# A minibinder against a Fluviicola 2'-5' RNA ligase family protein

The starting design is a helical, 72-residue minibinder that lays its first and third helices against the target, a 2'-5' RNA ligase family protein from Fluviicola.

Target sequence: MEKQPENKTCYYLLLNPDAESMQFLVDRKAAAARAGIPEKYTQTSKPHITLVSWEDKPEADEWMVNGITTVLQSHELLNVHLGKASLVGPQWGKHLVIEANASEPLAKLIADLKTEVPKGRKGKWHLTLAYKVPGDKIPQTLVVDHFDVNRELVFDQFTLLKYTSDRKYVELGQFQLKRGGE

Starting design: GVTPEEAMQIDIDSQYQLHLVEKILEGEATEEKVKKMLSEYTKDEQEFILSLVEYHFPEEKKLIELFKKVIQ

This is the structural model for those sequences.
Amino acid sequence: MEKQPENKTCYYLLLNPDAESMQFLVDRKAAAARAGIPEKYTQTSKPHITLVSWEDKPEADEWMVNGITTVLQSHELLNVHLGKASLVGPQWGKHLVIEANASEPLAKLIADLKTEVPKGRKGKWHLTLAYKVPGDKIPQTLVVDHFDVNRELVFDQFTLLKYTSDRKYVELGQFQLKRGGE
Amino acid sequence: GVTPEEAMQIDIDSQYQLHLVEKILEGEATEEKVKKMLSEYTKDEQEFILSLVEYHFPEEKKLIELFKKVIQ
Repeated sequence: MEKQPENKTCYYLLLNPDAESMQFLVDRKAAAARAGIPEKYTQTSKPHITLVSWEDKPEADEWMVNGITTVLQSHELLNVHLGKASLVGPQWGKHLVIEANASEPLAKLIADLKTEVPKGRKGKWHLTLAYKVPGDKIPQTLVVDHFDVNRELVFDQFTLLKYTSDRKYVELGQFQLKRGGE
Repeated sequence: GVTPEEAMQIDIDSQYQLHLVEKILEGEATEEKVKKMLSEYTKDEQEFILSLVEYHFPEEKKLIELFKKVIQ
């Protein structure tokens, strides 16, 4: 079947934890390995939350970077509540994900981003601890609720990624959120 | 296993898939729109997309049923 060329670019804004919160999440990935999820499914990309995605033309890169930079001048580091753990996916590939809940500061940031860049994501946000775990490699003794976070973690940086129709991505920039009183 | 680069690609692919689902939700969700979206994906990918829809939009019962119907 012939596919039409895709000239559209999709942009993703990732929210990254600060060092202490990152270590907490890395320790959670290690706990999943100790509980019997093979390490090769938990030693993956660094933990993050994808906040927004949108389509635009490739020539919008500078506009996006400038818009994000402008918005972030008025925002501080974020507390994000991470909640319940779940196994999501078919039997051949489960992801261990943690629910991420909107907060008033996060909602305000996303609203401000929409005035400079297209739109925020709908639905739940999440953070992934393990990727594509075959269901038969998850021990029947594993209790998913043991991976519930149920606390706020601190996120202090954004990464802007550009995804192209050839299924490749490039990092356009990292943007630091300010500590309060700076 | 999955390398860090493969995991990021999975993340990016899944975010694009959710973006397409959100575009379907912006209008009237129809079987034709779901078929058009899913025609670009293998059966395994379609099963994963259904899992994403169920997780991210659990209250969208009509949408979930449309995805299940098309995937069968």

On helix 1, Met8, Asp11 and Ile12 meet a target surface that includes His48, Tyr131 and Tyr163. On helix 3, Phe48 lies against the target's Pro90 and Trp92, and Tyr55 against its Val88 and Val97. Every structure and outcome here is computed, and none has been measured. Each candidate carries binder mutations made on the current lead, initially the starting design.

## Phenylalanine in place of Leu18, glutamate in place of Asp44

Leu18 grazes the target's Arg121, and Asp44 rests on its Trp92. Where does this candidate stand against the current lead in predicted binding?

Result: Far behind. Phe18 reaches the target's His126 and Glu44 stays on Trp92, but binder Gln15 loses its hydrogen bond to Arg121. The larger ring may disturb its neighbours.

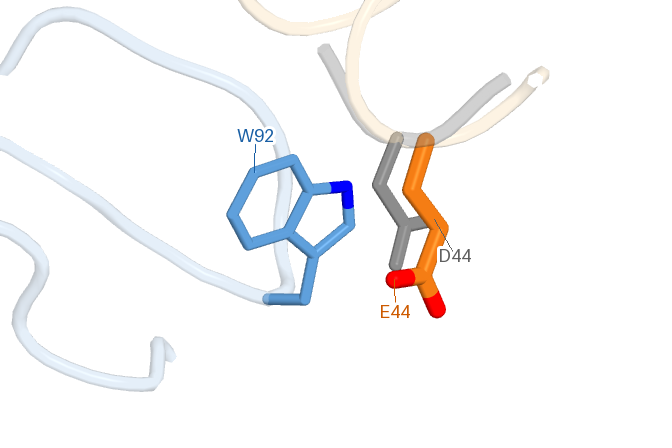
Glutamate in place of Asp44 beside the target's Trp92, with the old side chain gray, the new one orange and the target blue. In every panel, a dashed line is a polar contact in that particular model; the text follows the consensus of the predictions, so the two can differ.

## Lysine in place of Met8, methionine in place of Gln9, serine in place of Asp11, aspartate in place of Ile12

Met8 and Ile12 cover hydrophobic target residues, including Leu14 and Leu161. Gln9 hydrogen-bonds to the target's Arg167 backbone, and Asp11 to its His48 and Tyr131. Is this candidate predicted to bind more strongly or more weakly?

Result: Much more weakly, and the model cannot place it reliably. Burying two charges while shortening a hydrogen-bonding side chain probably undermines helix 1.

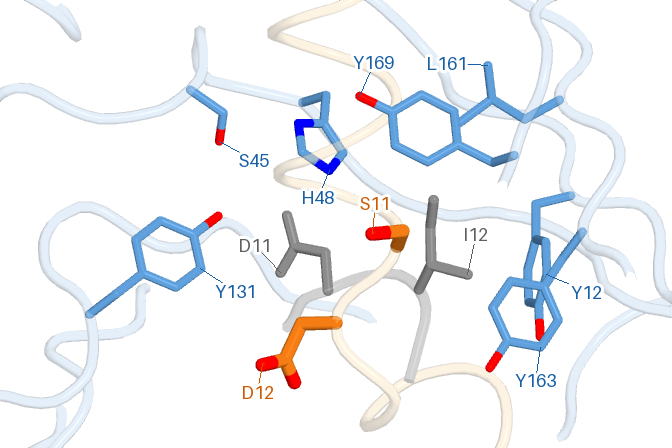
Aspartate in place of Ile12 and serine in place of Asp11, overlaid on the earlier pose near the target's Tyr12, His48 and Tyr131.

## Methionine in place of Glu47, aspartate in place of His56

On helix 3, Glu47 touches the target's Pro90 and hydrogen-bonds to Trp92. His56 lies against the target's Lys124 and His126. Would the modelled complex be more or less stable?

Result: Less stable. Asp56 hydrogen-bonds to His126 but gives up the ring's packing, while Met47 only brushes Pro90 and loses the Trp92 bond. Either loss could matter.

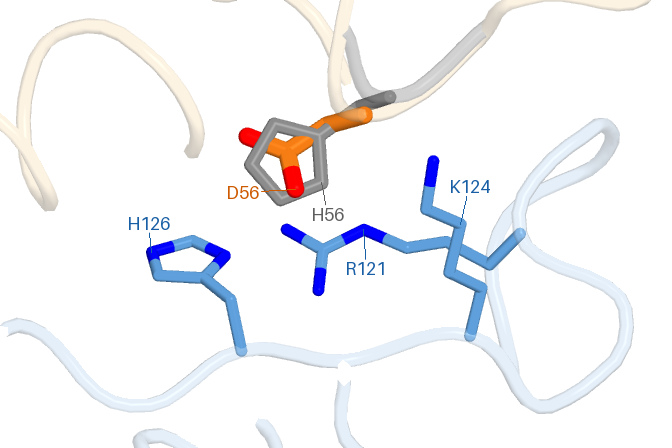
Aspartate in place of His56, near the target's Arg121, Lys124 and His126.

## Histidine in place of Tyr16, tyrosine in place of Glu22

On helix 1, Tyr16 contacts the target's Cys10 and Tyr12, while Glu22 contacts its Arg121 and the Lys122 backbone. Is this candidate expected to bind more or less avidly?

Result: More avidly, and it becomes the current lead. His16 hydrogen-bonds to Tyr12 and meets the target's Tyr163. Tyr22 spans the target's Pro118 and Arg121, plausibly a good seat for a flat ring. The two contributions cannot be separated.

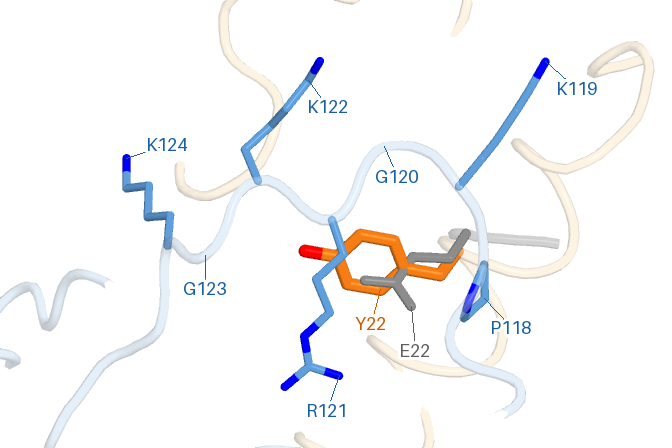
Tyrosine in place of Glu22, beside the target loop containing Pro118 and Arg121.

## Tryptophan in place of Ala7, valine in place of Tyr22

Ala7 sits against the target's Thr44 and Tyr131, and Tyr22 covers its Pro118 and Arg121. Do these mutations help or hurt predicted binding?

Result: They hurt greatly. Trp7 adds contacts with the target's Tyr41 and Gln43, but binder Val2 leaves Thr44, and Val22 keeps only Pro118. Crowding at one site and lost coverage at the other may contribute.

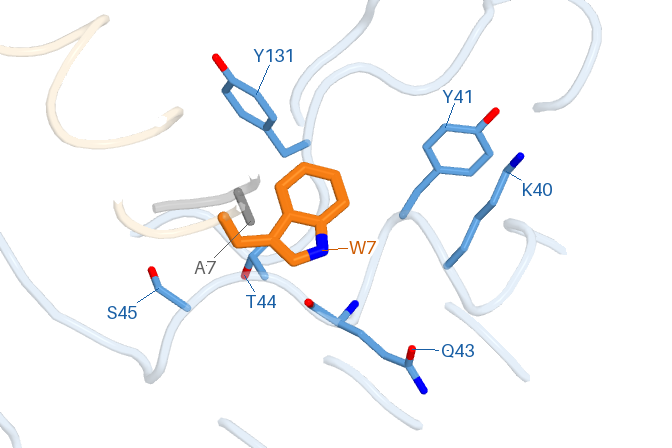
Tryptophan in place of Ala7, among the target's Tyr41, Gln43, Thr44 and Tyr131.

## Aspartate in place of Gly1, lysine in place of Ile10

Terminal Gly1 skims the target's Lys40 and Tyr41, while Ile10 leans on its Lys132. Do these mutations reduce predicted affinity?

Result: Yes, they reduce it. Neither new residue holds a lasting target contact. Lys10 may suffer from bringing a positive charge near Lys132.

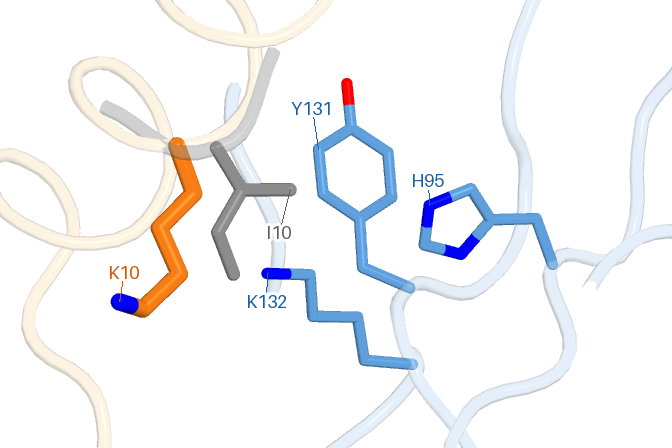
Lysine in place of Ile10, near the target's His95, Tyr131 and Lys132.

## Tyrosine in place of His16, tyrosine in place of Glu26

His16 contacts the target's Tyr12 and Tyr163, and Glu26 touches its Pro118. Where does this candidate stand against the current lead in predicted binding?

Result: Behind. Tyr26 still touches Pro118. Tyr16 regains the target's Cys10 but bonds to Tyr12 through backbone, and binder His19 loses packing on the target's Ser53. Histidine may fit better, though position 26 confounds the comparison.

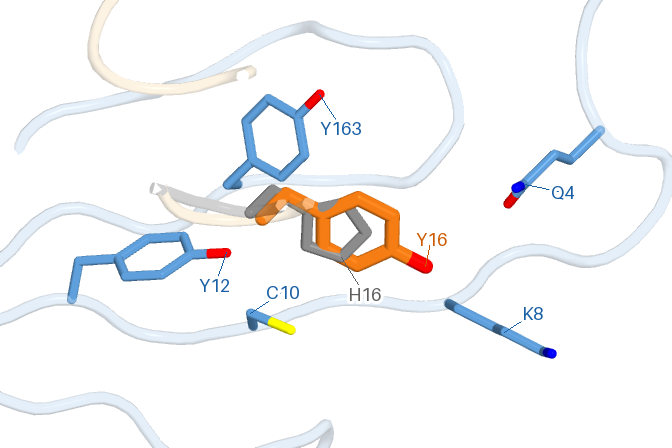
Tyrosine in place of His16, near the target's Cys10, Tyr12 and Tyr163.

## Alanine in place of Val2, leucine in place of Glu47

Val2, just before helix 1, rests on the target's Thr44. Glu47 contacts the target's Pro90 and Trp92. Is this candidate predicted to be a stronger or weaker binder?

Result: Far weaker. Ala2 makes only glancing contacts, and Leu47 touches Trp92 without a hydrogen bond. Both ends of the interface probably loosen.

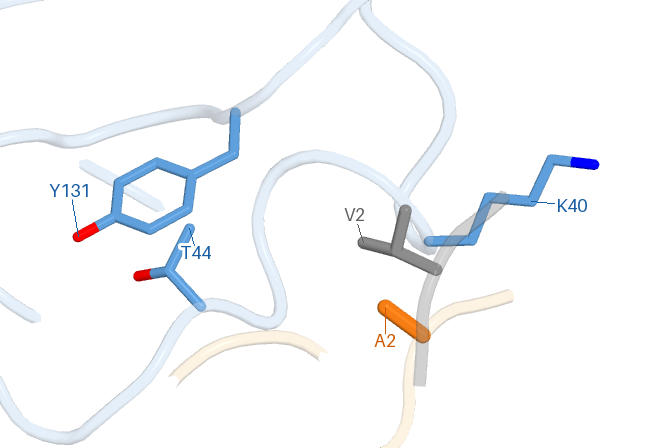
Alanine in place of Val2, near the target's Lys40, Thr44 and Tyr131.

## Valine in place of Tyr22, phenylalanine in place of Leu25, histidine in place of Glu40, phenylalanine in place of Tyr55

Tyr22 covers the target's Pro118 and Arg121, while Leu25 has no lasting contact. Glu40, on helix 2, makes a backbone hydrogen bond with the target's Arg167. Tyr55 meets the target's Val88, Val97 and Lys124. Would the modelled complex be more or less stable?

Result: Much less stable. Phe25 and His40 find the target's Lys119 and Pro5, respectively, and Phe55 keeps its packing. Val22 again misses Arg121, and hydrogen bonds at positions 40 and 55 disappear, possibly outweighing the gains.

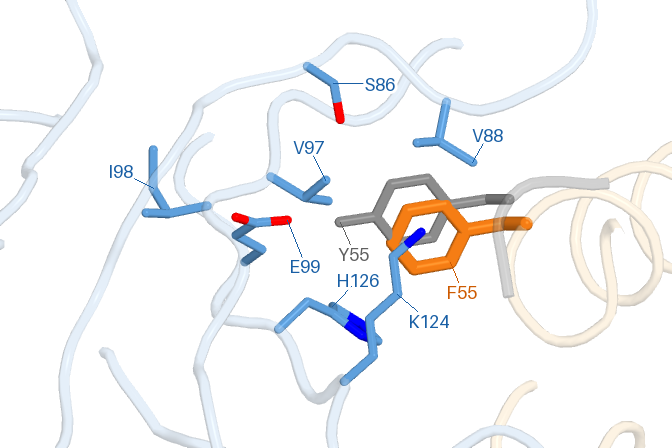
Phenylalanine in place of Tyr55, near the target's Val88, Val97, Lys124 and His126.

## Arginine in place of Gln15, phenylalanine in place of Tyr22

Gln15 nestles against the target's Tyr12 and Thr50, and Tyr22 against its Pro118 and Arg121. Is this candidate expected to bind more or less avidly?

Result: Far less avidly. Arg15 hydrogen-bonds to the target's His48, Thr50 and Tyr169, but the binder shifts, shedding contacts at positions 2, 7 and 8. Phe22 keeps only Arg121. The long arginine may fit only by displacing its helix.

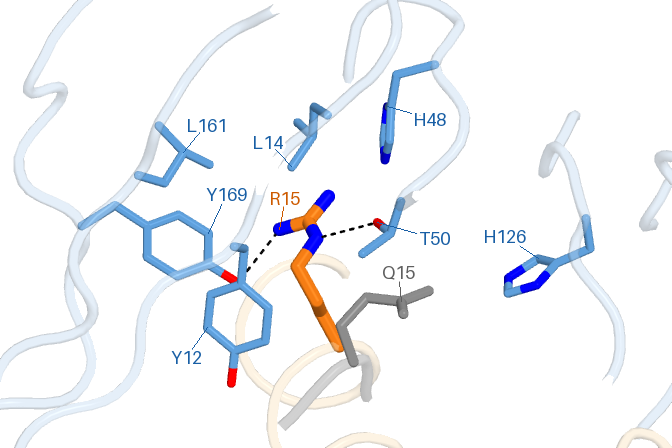
Arginine in place of Gln15, among the target's Tyr12, His48, Thr50 and Tyr169.

## Isoleucine in place of Glu40, leucine in place of Glu47

Glu40 has its backbone bond with the target's Arg167, and Glu47 its hydrogen bond to the target's Trp92. Do these mutations help or hurt predicted binding?

Result: They hurt. Ile40 keeps its bond and gains the target's Gln4 and Pro5, but Leu47 scarcely reaches Trp92. Losing glutamate's bond to the indole ring is again a plausible cost.

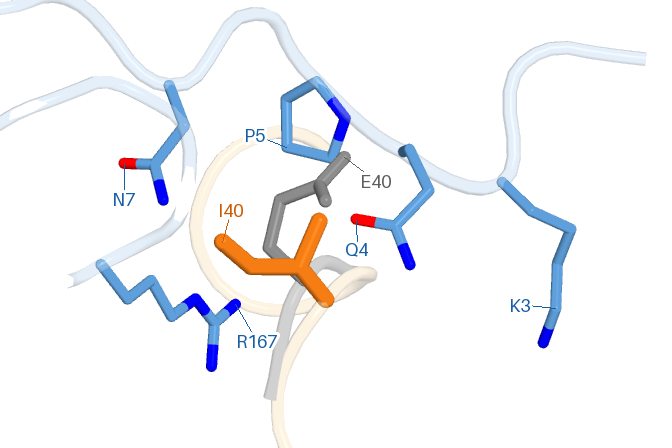
Isoleucine in place of Glu40, near the target's Gln4, Pro5 and Arg167.

## Methionine in place of Phe48, phenylalanine in place of Leu52

Phe48 lies on the target's Gly89, Pro90, Trp92 and His95. Leu52, one turn along helix 3, has no lasting target contact. Do these mutations reduce predicted affinity?

Result: No, they raise it, and this candidate becomes the current lead. Met48 keeps most of the old contacts, while Phe52 reaches the target's Val88, His95 and Val97. Flexible methionine may leave room for the new ring to cover this largely hydrophobic patch.

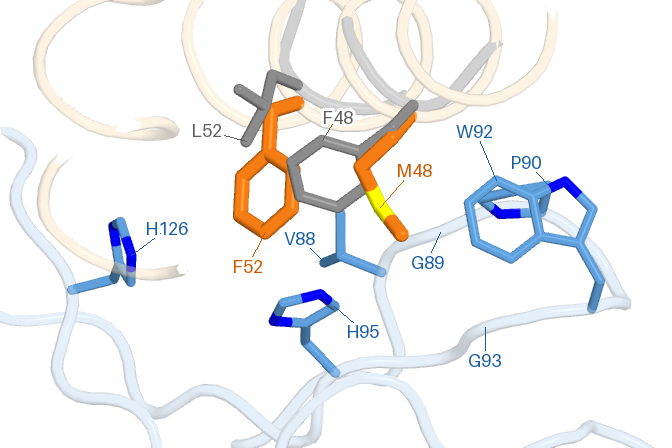
Methionine in place of Phe48 and phenylalanine in place of Leu52, near the target's Val88, Pro90, Trp92 and His95.

## Glutamine in place of Ser14, arginine in place of His16, asparagine in place of His19, alanine in place of Ser51

Ser14 has no lasting partner. His16 contacts the target's Cys10, Tyr12 and Tyr163, His19 hydrogen-bonds to its Ser53 and Glu55, and Ser51 touches its Gly89. Where does this candidate stand against the current lead in predicted binding?

Result: Ahead, so it takes over as the current lead. Gln14 hydrogen-bonds to the target's His126, and Arg16 forms a salt bridge with Glu55. Asn19 keeps the Ser53 bond, and Ala51 stays on Gly89. Better polar pairing is a likely reason, though no mutation is isolated.

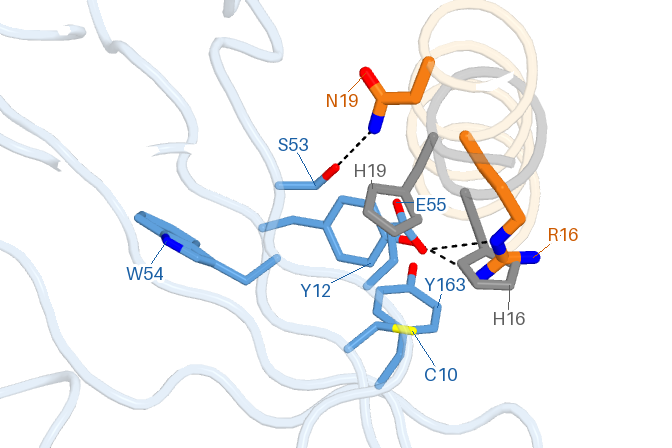
Asparagine in place of His19 and arginine in place of His16, near the target's Tyr12, Ser53 and Glu55.

## Leucine in place of Arg16, methionine in place of His56

Arg16 pairs with the target's Glu55. His56 now lies against the target's Trp125 and hydrogen-bonds to its His126. Is this candidate predicted to be a stronger or weaker binder?

Result: Much weaker. Leu16 cannot form the salt bridge, Met56 has only a backbone bond with the target's Lys124, and binder Gln14 loses His126. Hydrophobic side chains seem poor substitutes for these polar links.

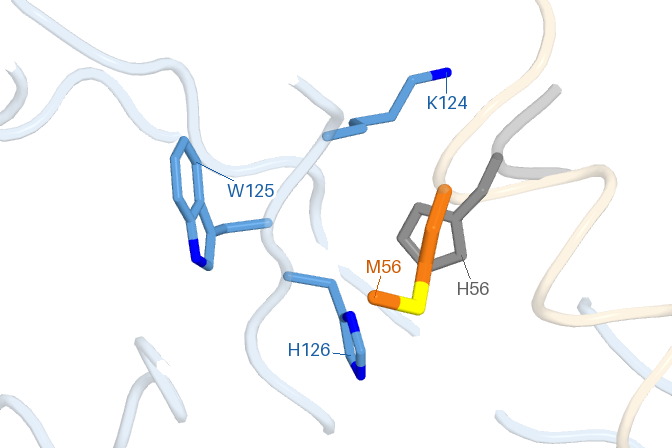
Methionine in place of His56, near the target's Lys124, Trp125 and His126.

## Phenylalanine in place of Pro4, leucine in place of Ile10, valine in place of Ile12, arginine in place of Lys23

Pro4 touches the target's Thr44, Ile10 its His95, Tyr131 and Lys132, and Ile12 its Tyr12 and Tyr163. Lys23 has no lasting contact. Would the modelled complex be more or less stable?

Result: Far less stable. Phe4 leaves Thr44 and Leu10 keeps only Tyr131, while Val12 retains its partners and Arg23 merely brushes the target. Poorer fit early in helix 1 may be responsible.

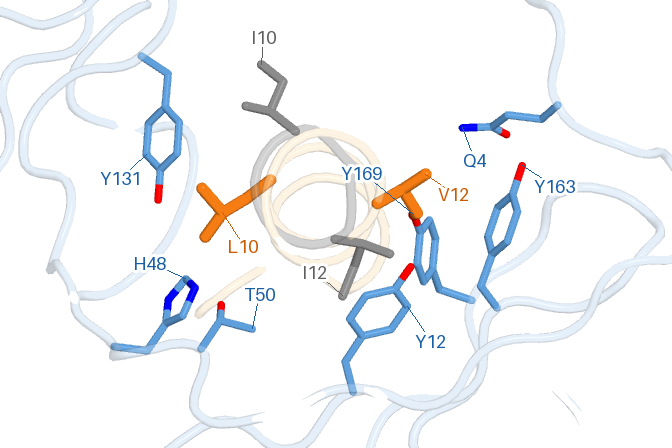
Valine in place of Ile12 and leucine in place of Ile10, near the target's Tyr12, Tyr131 and Tyr163.

## Histidine in place of Asp11, serine in place of Arg16, isoleucine in place of Phe52, glutamine in place of Tyr55

Asp11 bonds to the target's His48 and Tyr131, and Arg16 to its Glu55. Phe52 and Tyr55 cover the target's Val88 and Val97. Is this candidate expected to bind more or less avidly?

Result: Far less avidly, with no dependable modelled pose. Removing polar links and aromatic packing together probably unseats both helices.

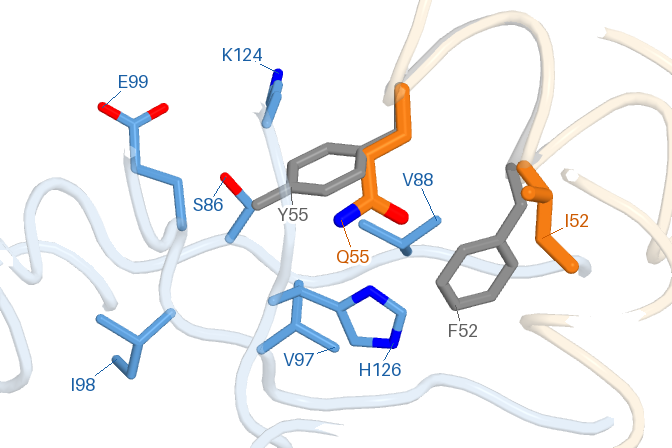
Glutamine in place of Tyr55 and isoleucine in place of Phe52, overlaid on the earlier pose near the target's Val88, Val97 and Glu99.

## The final design and what the target wants

The best design carries Gln14, Arg16, Asn19, Tyr22, Met48, Ala51 and Phe52. It is predicted to bind far better than the start, with a confidently modelled interface.

Final design: GVTPEEAMQIDIDQQRQLNLVYKILEGEATEEKVKKMLSEYTKDEQEMILAFVEYHFPEEKKLIELFKKVIQ

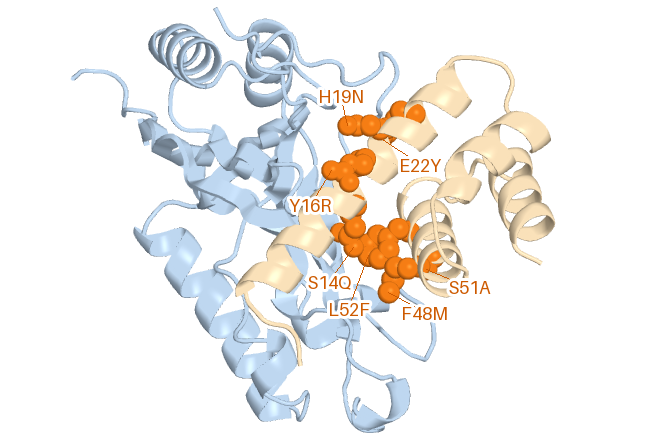
The final complex, with the target pale blue, the binder pale orange and the side chains that differ from the start as orange spheres.

On and just before helix 1, the predictions favor hydrophobic Val2, Met8, Ile10 and Ile12, with compact Pro4 and Ala7. They also favor matched polar partners: Asp11 for the target's His48 and Tyr131, Gln14 for its His126, Arg16 for its Glu55 and Asn19 for its Ser53. Tyr22 suits the target's Pro118 and Arg121.

On helix 3, they favor flexible Met48 beside aromatic Phe52 and Tyr55, covering the target from Val88 to Val97. Glu47 and His56 flank these with hydrogen bonds to the target's Trp92 and His126.

The predictions discourage charges at binder positions 8, 10 and 12, extra bulk at 7 and 15, and hydrophobic replacements at 16, 47 and 56. Because mutations always come in groups, each preference is an inference, and extra contacts at one residue can accompany a poorer predicted fit overall.